Designing a minibinder against a NicS-type repressor domain

The starting design is a helical minibinder of 66 residues with no reliably predicted way of sitting on its target, the HTH-type transcriptional repressor NicS C-terminal domain-containing protein from Paenibacillus. All structures and binding effects here come from calculation, not experiment.

Target sequence: MVKRADQTGEQITGSFISELLKDEQVLQDASAFKTFLEYWTRQTVSFLLEHRSYLRILFWEAAEGWKTWNQITYRPEDDPQMHELAMAAQRNGILRQDLDPALFPMLIMNVIAMTLQSSSRFEHLFGSPDSPQIREQTTQQIVQFIIHGVMEPSLL

Starting binder, which serves as the first lead: HEFYKGQDPIQVLIAAVEDYELTTVEEALAFRQAMLDEGFPVLPEAEAIIIAKKLIEAEEHERRLQ

Predicted complex (target, then binder):
């Protein structure tokens, strides 16, 4: 019980992104930034698969127009820090210049969350989402989609 | 330790409901109070009630799917 709560908190703390904002190599090196995107995406996929009730709440709130979520005074800490990270990476030429960095955290989370939520609907196309092999294939496709969607193409 | 500091209090509540298998809002508020007494940031009580109700309902639905 305590062990699981500790692990969950460590996986989703904003301190990881804060440390990245201080790491000039990640903000200036395309290979390092690509590695960060893969790591963060895989951690987020793992978190949402482990906490399916949270994923359910996100889609319930979306269907209701985010009324409850928008009344809460506390916000996920990662979104503001991910926006700051995107602005810095774009200034350094790592992100494509035609991407609005304010959309960076929203687009990435939506790609991950919607893909995971919808996977059983598309079993007939790519197999059971309960298969570890299918999950890894899907995760890898999400990672590549995000990397090629946000990073400056000439650096890939 | 400080692993709850600087965390999103919604995500902390998610972990608590799952880890302690909380089934009532009263249990979630007791957890909230324990965290507050230890000096950790928590949702205001009214918001904690709202989110806890959703979490408990969502957990019930997830169990039915298994």
């Amino acid at each position: 019980m305590v062990k699981r709560a500790d692990q969950t908190g460590e996986q989703i703390t904003g301190s990881f992104i804060s440390e990245l904002l201080k790491d000039e190599q990640v903000l200036q090196d395309a290979s390092a930034f690509k590695t960060f995107l893969e790591y963060w995406t895989r951690q987020t996929v793992s978190f949402l698969l482990e906490h399916r009730s949270y994923l359910r709440i996100l889609f319930w709130e979306a269907a209701e127009g985010w009324k409850t979520w928008n009344q809460i005074t506390y916000r996920p800490e990662d979104d503001p820090q991910m926006h700051e990270l995107a602005m810095a990476a774009q200034r350094n030429g790592i992100l494509r210049q035609d991407l609005d960095p304010a959309l960076f955290p929203m687009l990435i989370m939506n790609v991950i969350a919607m893909t995971l939520q919808s996977s059983s609907r598309f079993e007939h196309l790519f197999g059971s989402p309960d298969s570890p092999q299918i999950r890894e294939q899907t995760t890898q496709q999400i990672v590549q989609f995000i990397i090629h969607g946000v990073m400056e193409p000439s650096l890939l | 330790h400080e692993f709850y500091k600087g965390q999103d209090p919604i995500q902390v509540l998610i972990a608590a409901v799952e880890d302690y298998e909380l089934t009532t809002v009263e249990e979630a508020l007791a957890f909230r109070q324990a965290m507050l007494d230890e000096g950790f940031p928590v949702l205001p009580e009214a918001e904690a009630i709202i989110i806890a109700k959703k979490l408990i309902e969502a957990e019930e639905h997830e169990r039915r799917l298994q």

1. What does Y4L do in the binder's opening loop? Prediction: the variant ranks about level with the start, which remains the current lead. Leucine replaces an aromatic ring with a smaller hydrophobic group, but neither version settles on the target, so there are no contacts to compare.

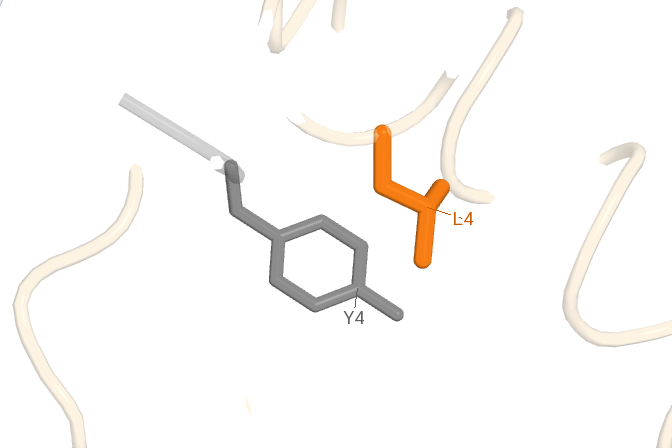
Y4L, with the old binder overlaid on the new pose, the old side chain gray and the new orange; target residues, blue in other close-ups, are too distant to appear. In every panel, a dashed line is a polar contact in that particular model; the text follows the consensus of the predictions, so the two can differ.

2. How does D8V fare in the same loop? Prediction: it ranks lower and is dropped. A negative charge gives way to a branched hydrophobic side chain, but with the placement uncertain before and after, the cause is unclear.

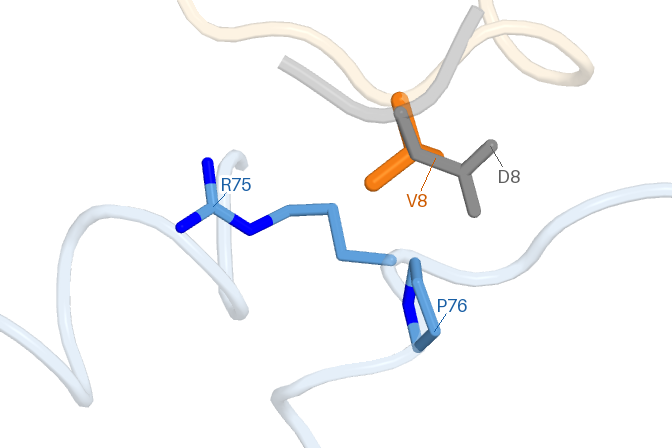
D8V beside target Arg75 and Pro76.

3. What comes of adding a charge to the binder's third helix with A58E? Prediction: the variant is inferior by the score, and alanine stays. The binder still lacks a dependable position, so no particular contact can be blamed.

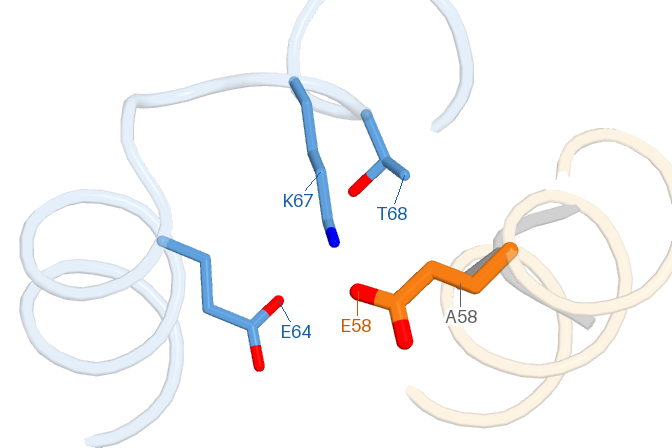
A58E near target Glu64, Lys67 and Thr68, with the old binder overlaid on the new pose.

4. Does G6N matter in the opening loop? Prediction: the ranking hardly moves, and the start remains the current lead. Trading flexible glycine for polar asparagine leaves the docking unresolved.

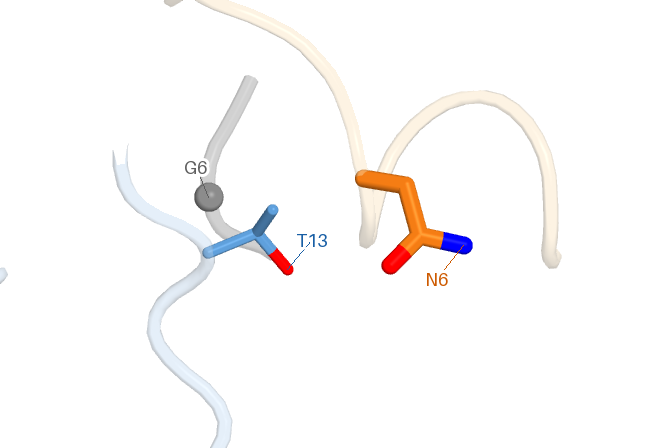
G6N near target Thr13, with the old binder overlaid on the new pose.

5. What happens with P9H + E47D, in the first and third helices? Prediction: the modelled interface improves, and this variant becomes the current lead. The binder now takes a definite position. Its His9 rests against target Tyr74 and hydrogen-bonds to it. Its Asp47 lies against target Ile72 and Thr73, hydrogen-bonding to the Thr73 side chain and the backbone of Thr73 and Tyr74. A short carboxylate suits the exposed backbone of such a loop, though the two swaps arrive together and neither can take sole credit.

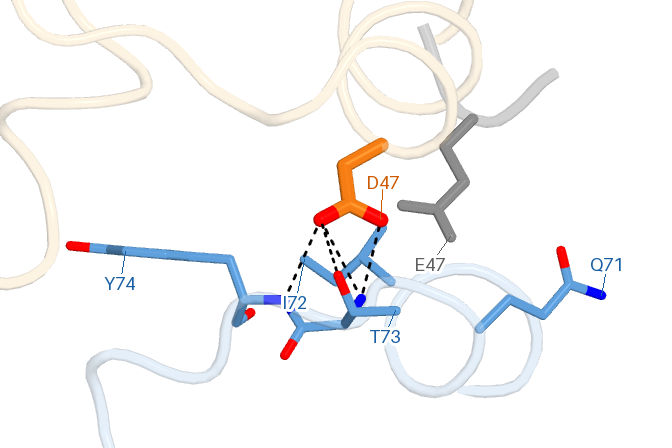
E47D beside target Gln71, Ile72, Thr73 and Tyr74.

6. What about E18N + E57M, on those same helices? Prediction: this is a far poorer predicted binder, and both swaps are discarded. In the current lead, binder Glu18 hydrogen-bonds to target His51, and binder Glu57 leans on target Trp60. With both acids replaced by neutral residues, the placement becomes unreliable. Either swap, or both, could be responsible.

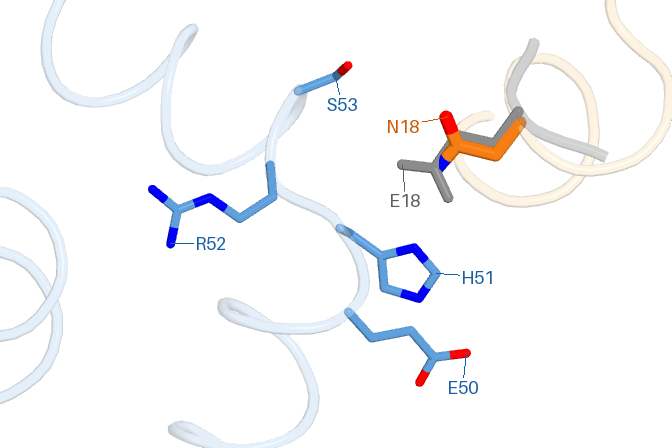
E18N near target His51 and Ser53, with the variant overlaid on the earlier pose.

7. How does the third helix respond to A58F? Prediction: the variant ranks higher and takes over as the current lead. Binder Ala58 touches target Ser53, Arg56, Ile57 and Trp60. Phenylalanine meets Arg56, Ile57 and Trp60 with a broad ring, which probably covers this helix face more fully. The binder also shifts: its Asp8 gains contact with target Tyr74 and Pro76, while its Phe3 leaves target Phe16, Trp40 and Gln43.

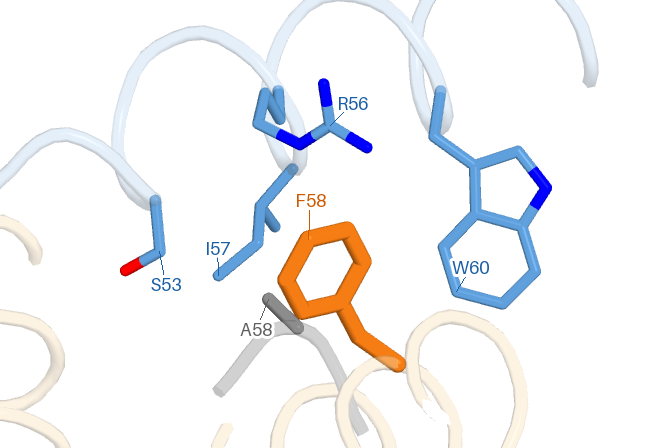
A58F with target Ser53, Arg56, Ile57 and Trp60.

8. What does an aromatic residue do earlier in that helix, with D47W? Prediction: the modelled interface deteriorates sharply, so aspartate is kept. Binder Asp47 hydrogen-bonds to the target loop at Thr73 and Tyr74, whereas the tryptophan variant has no trustworthy placement. A bulky indole presumably cannot stand in for a compact hydrogen-bond acceptor.

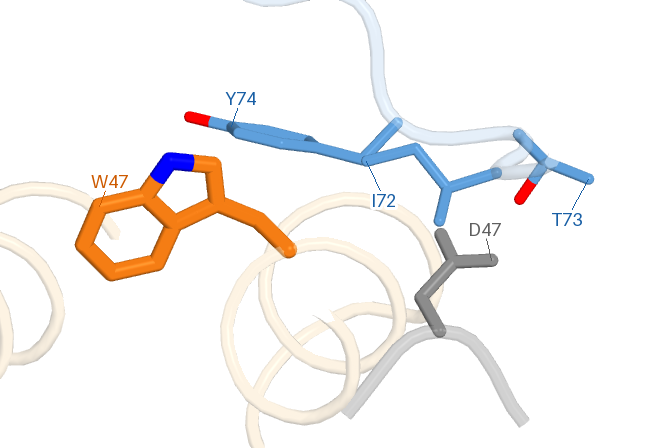
D47W by target Ile72, Thr73 and Tyr74, with the variant overlaid on the earlier pose.

9. Where does L55A, also in the third helix, land? Prediction: it is superior by the score and is carried forward. Binder Leu55 presses against target Ile57, which alanine only grazes. As the binder resettles, its Phe3 reaches target His51, its Tyr4 meets target Phe47, and its Asp8 hydrogen-bonds to target Tyr74, although its His9 backbone loses a bond to that tyrosine. The smaller side chain may allow a better fit elsewhere.

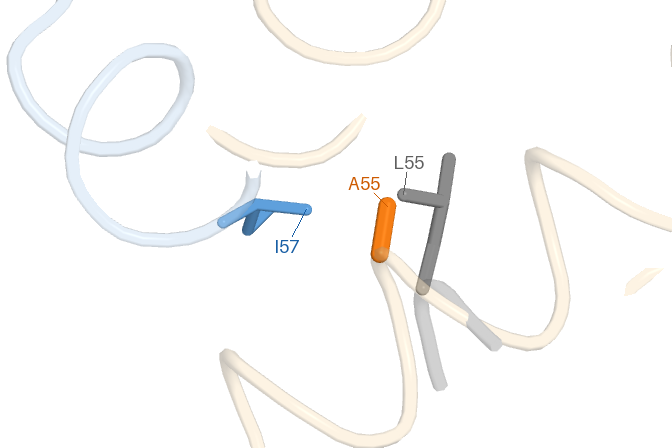
L55A next to target Ile57.

10. And if the same position takes A55W? Prediction: the variant ranks lower, and the current lead keeps alanine. Tryptophan makes fuller contact, lying against target Ser53 and Ile57, but the binder moves. Its Phe3 leaves target His51, its Ile14 leaves target Ser53, and its Asp8 loses the bond to target Tyr74. Together with the leucine result, this suggests that bulk here props the binder in a less favorable position.

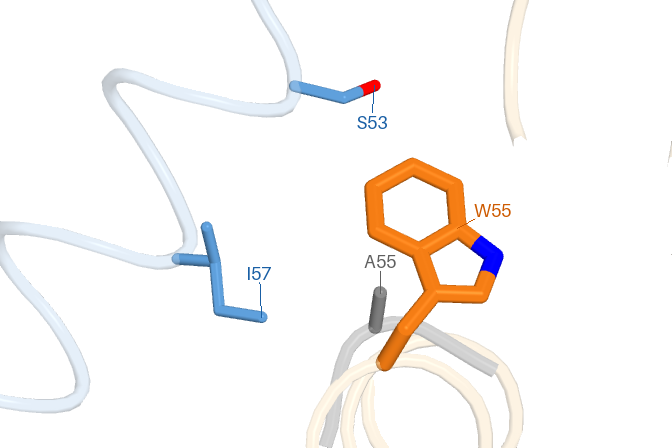
A55W next to target Ser53 and Ile57.

11. What is the effect of I14Y in the first helix? Prediction: the variant is far inferior by the score and is set aside. Binder Ile14 nestles against target Ser53, Tyr54 and Ile57. Tyrosine gives up Ser53 and reaches target Trp69, even hydrogen-bonding to it. However, the pose changes, and the binder's opening loop loses interactions with target Phe47, His51 and Tyr74. The longer side chain seems to gain its bond at the expense of the wider fit.

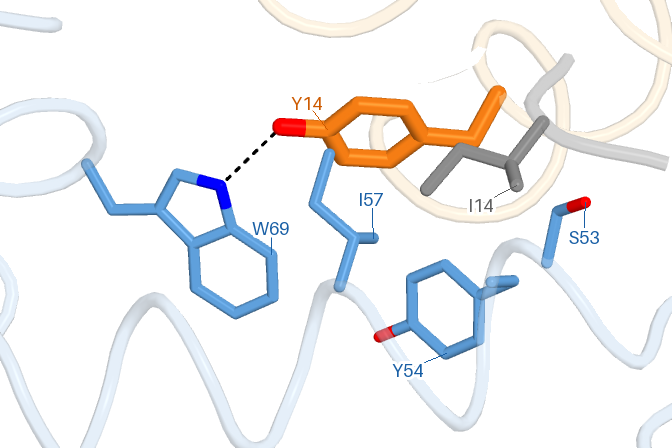
I14Y among target Ser53, Tyr54, Ile57 and Trp69.

12. How do the chemically close swaps D19E + D47N turn out? Prediction: they make a much poorer predicted binder, and neither is kept. Binder Asp19, in the first helix, hydrogen-bonds to target His51, while binder Asp47 holds target Thr73 and Tyr74. Lengthening the former and neutralizing the latter leaves no clear binding position. Reach or charge may matter, but the pair does not separate them.

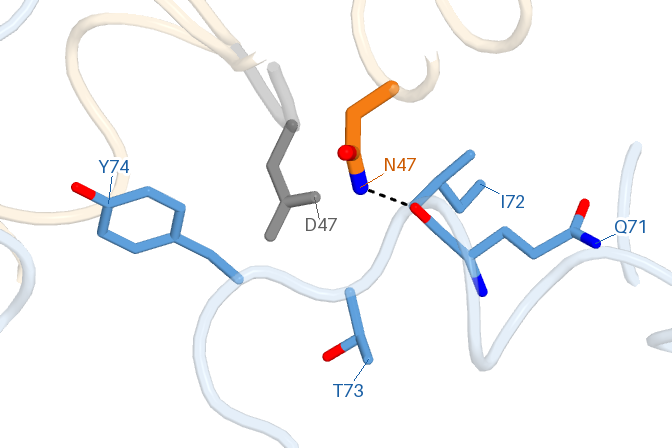
D47N beside target Gln71, Ile72, Thr73 and Tyr74.

13. What follows from V42Q, in the loop before the third helix? Prediction: the modelled interface deteriorates, and valine stays. Neither residue touches the target consistently, so direct contacts do not explain the result. The effect may be indirect, since the binder shifts and loses, among other interactions, the contact between its Pro41 and target Ile12.

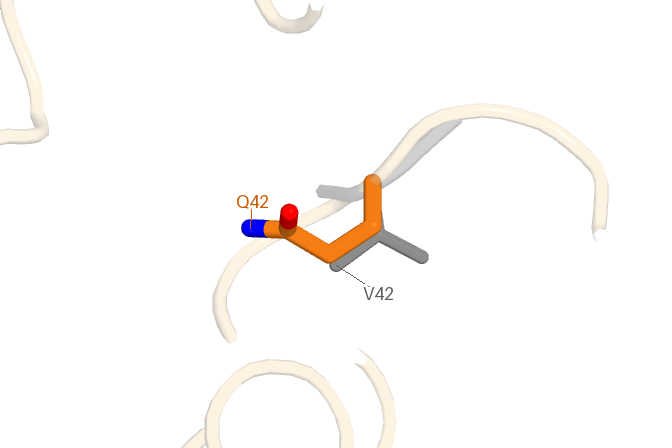
V42Q, with the old binder overlaid on the new pose and no target residue near enough to draw.

14. How does E18R, a charge reversal in the first helix, compare? Prediction: it ranks lower, leaving the current lead unchanged. Binder Glu18 sits against target His51 and Ser53 and hydrogen-bonds to both the side chain and backbone of that serine. Arginine keeps only the side-chain bond, and binder Tyr4 and Ala15 slip away from target Phe47. A carboxylate can accept a bond from a backbone NH, which arginine's side chain cannot, and this probably favors glutamate.

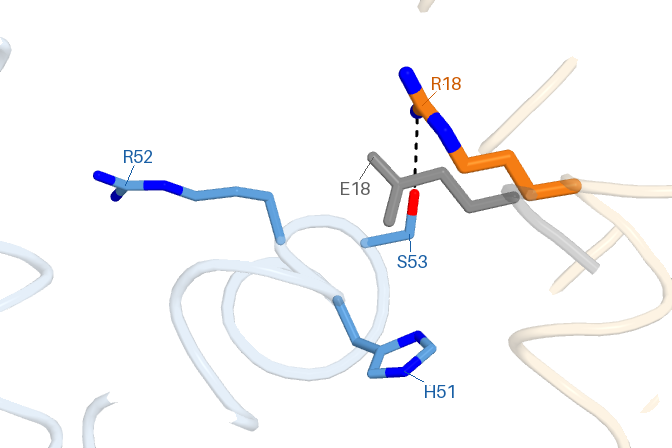
E18R with target His51, Arg52 and Ser53.

15. What does F3Q bring to the opening loop? Prediction: it gives a better predicted binder, which becomes the current lead. Binder Phe3 lies across target Phe47, Glu50 and His51, and glutamine exchanges that packing for a hydrogen bond to His51. Binder Gln11 also gains contact with target Leu48, while binder Pro41 parts from target Ile12. An amide may suit this partly polar spot better than a hydrophobic ring.

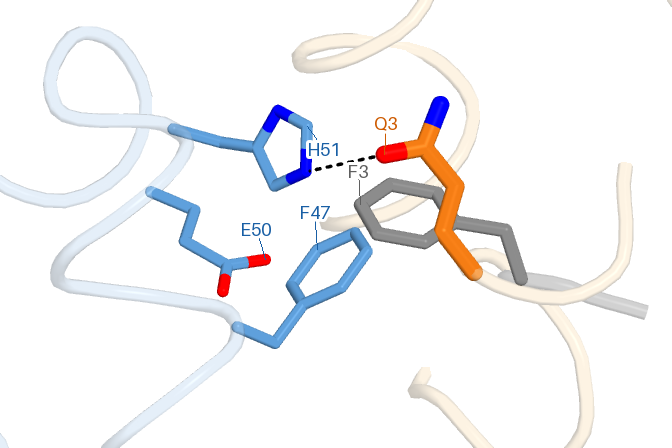
F3Q with target Phe47, Glu50 and His51.

16. What is the result of P44S + D47L, around the start of the third helix? Prediction: the variant ranks far lower and is dropped. Binder Pro44 only brushes target Glu10 and Thr73, whereas binder Asp47 supplies hydrogen bonds that a leucine side chain cannot make. Their loss plausibly explains why the docking becomes uncertain, although serine might also loosen the binder's loop.

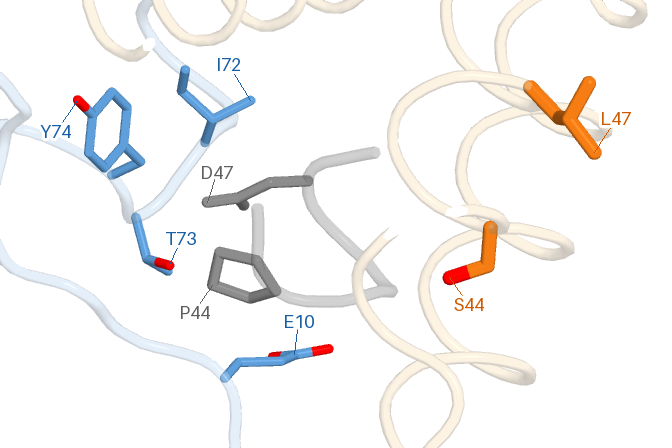
P44S + D47L near target Glu10, Ile72, Thr73 and Tyr74, with the variant overlaid on the earlier pose.

17. How does D47F do on its own? Prediction: the modelled interface deteriorates greatly, and aspartate remains. Phenylalanine has no polar group to take over the bonds to target Thr73 and Tyr74, and the binder loses its defined position. As with tryptophan, aromatic surface appears to be no substitute for those bonds.

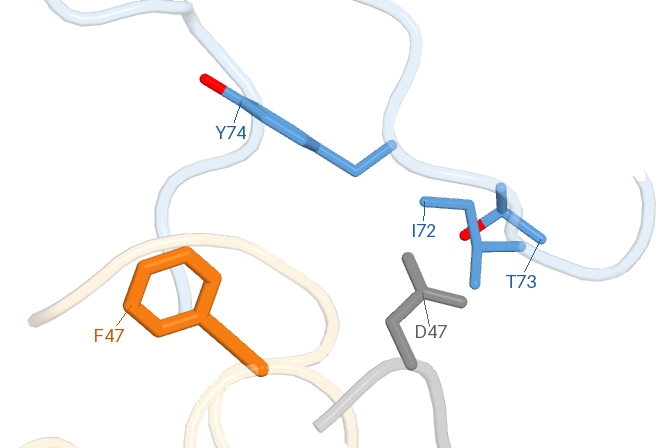
D47F by target Ile72, Thr73 and Tyr74, with the variant overlaid on the earlier pose.

18. What does F58A do in the third helix of the current lead? Prediction: it is markedly inferior by the score, so phenylalanine is retained. Binder Phe58 covers target Ser53, Arg56 and Ile57. Alanine touches these and target Trp60 too, but the binder shifts. Its Gln3 loses the bond to target His51, its Tyr4 leaves target Phe47, and its His9 loses a bond to the backbone of target Thr13. The ring likely helps set the angle of the whole binder.

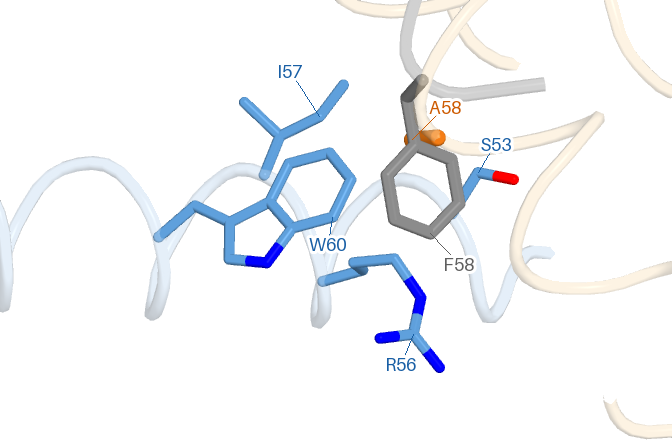
F58A with target Ser53, Arg56, Ile57 and Trp60.

The best design overall is variant 15, carrying F3Q + P9H + E47D + L55A + A58F. It ranks far higher than the start, and its interface is predicted with confidence.

Final sequence: HEQYKGQDHIQVLIAAVEDYELTTVEEALAFRQAMLDEGFPVLPEADAIIIAKKAIEFEEHERRLQ

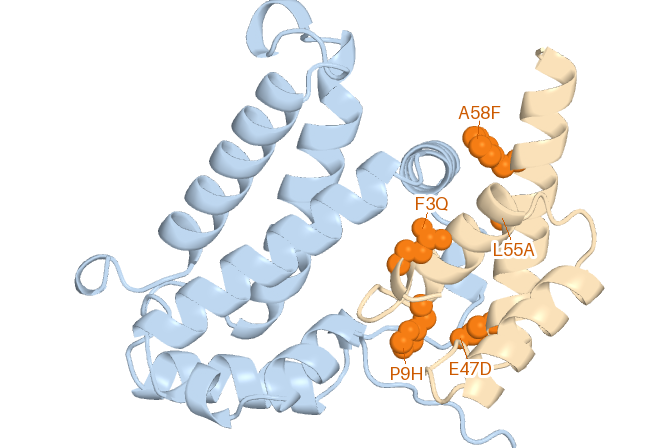
The whole final complex, with the target pale blue, the binder pale orange and side chains that differ from the start shown as orange spheres.

Against this target, the predictions favor a binder that hydrogen-bonds to the loop at target Thr73 and Tyr74. Binder Asp47 appears central, supported by binder Asp8 and His9. Around target His51 and Ser53, they favor polar partners, supplied by binder Gln3, Glu18 and Asp19.

For packing, the predictions prefer isoleucine to tyrosine at binder position 14, a phenyl ring at 58 over target Arg56 and Ile57, and a small alanine at 55. In the final model, binder Tyr4 rests on target Phe47, and binder Ile10 and Ile51 meet target Trp69. Salt bridges, whose contributions are untested, join binder Arg32 to target Glu10, binder Lys54 to target Glu61 and Glu64, and binder Glu62 to target Arg56.

On the binder, the predictions argue against replacing Asp47, enlarging positions 14 or 55, shrinking Phe58, reversing the charge of Glu18, or putting glutamine in place of Val42. They favor judging each swap across the whole interface, because a side chain can gain neighbors locally while the binder loses useful contacts elsewhere.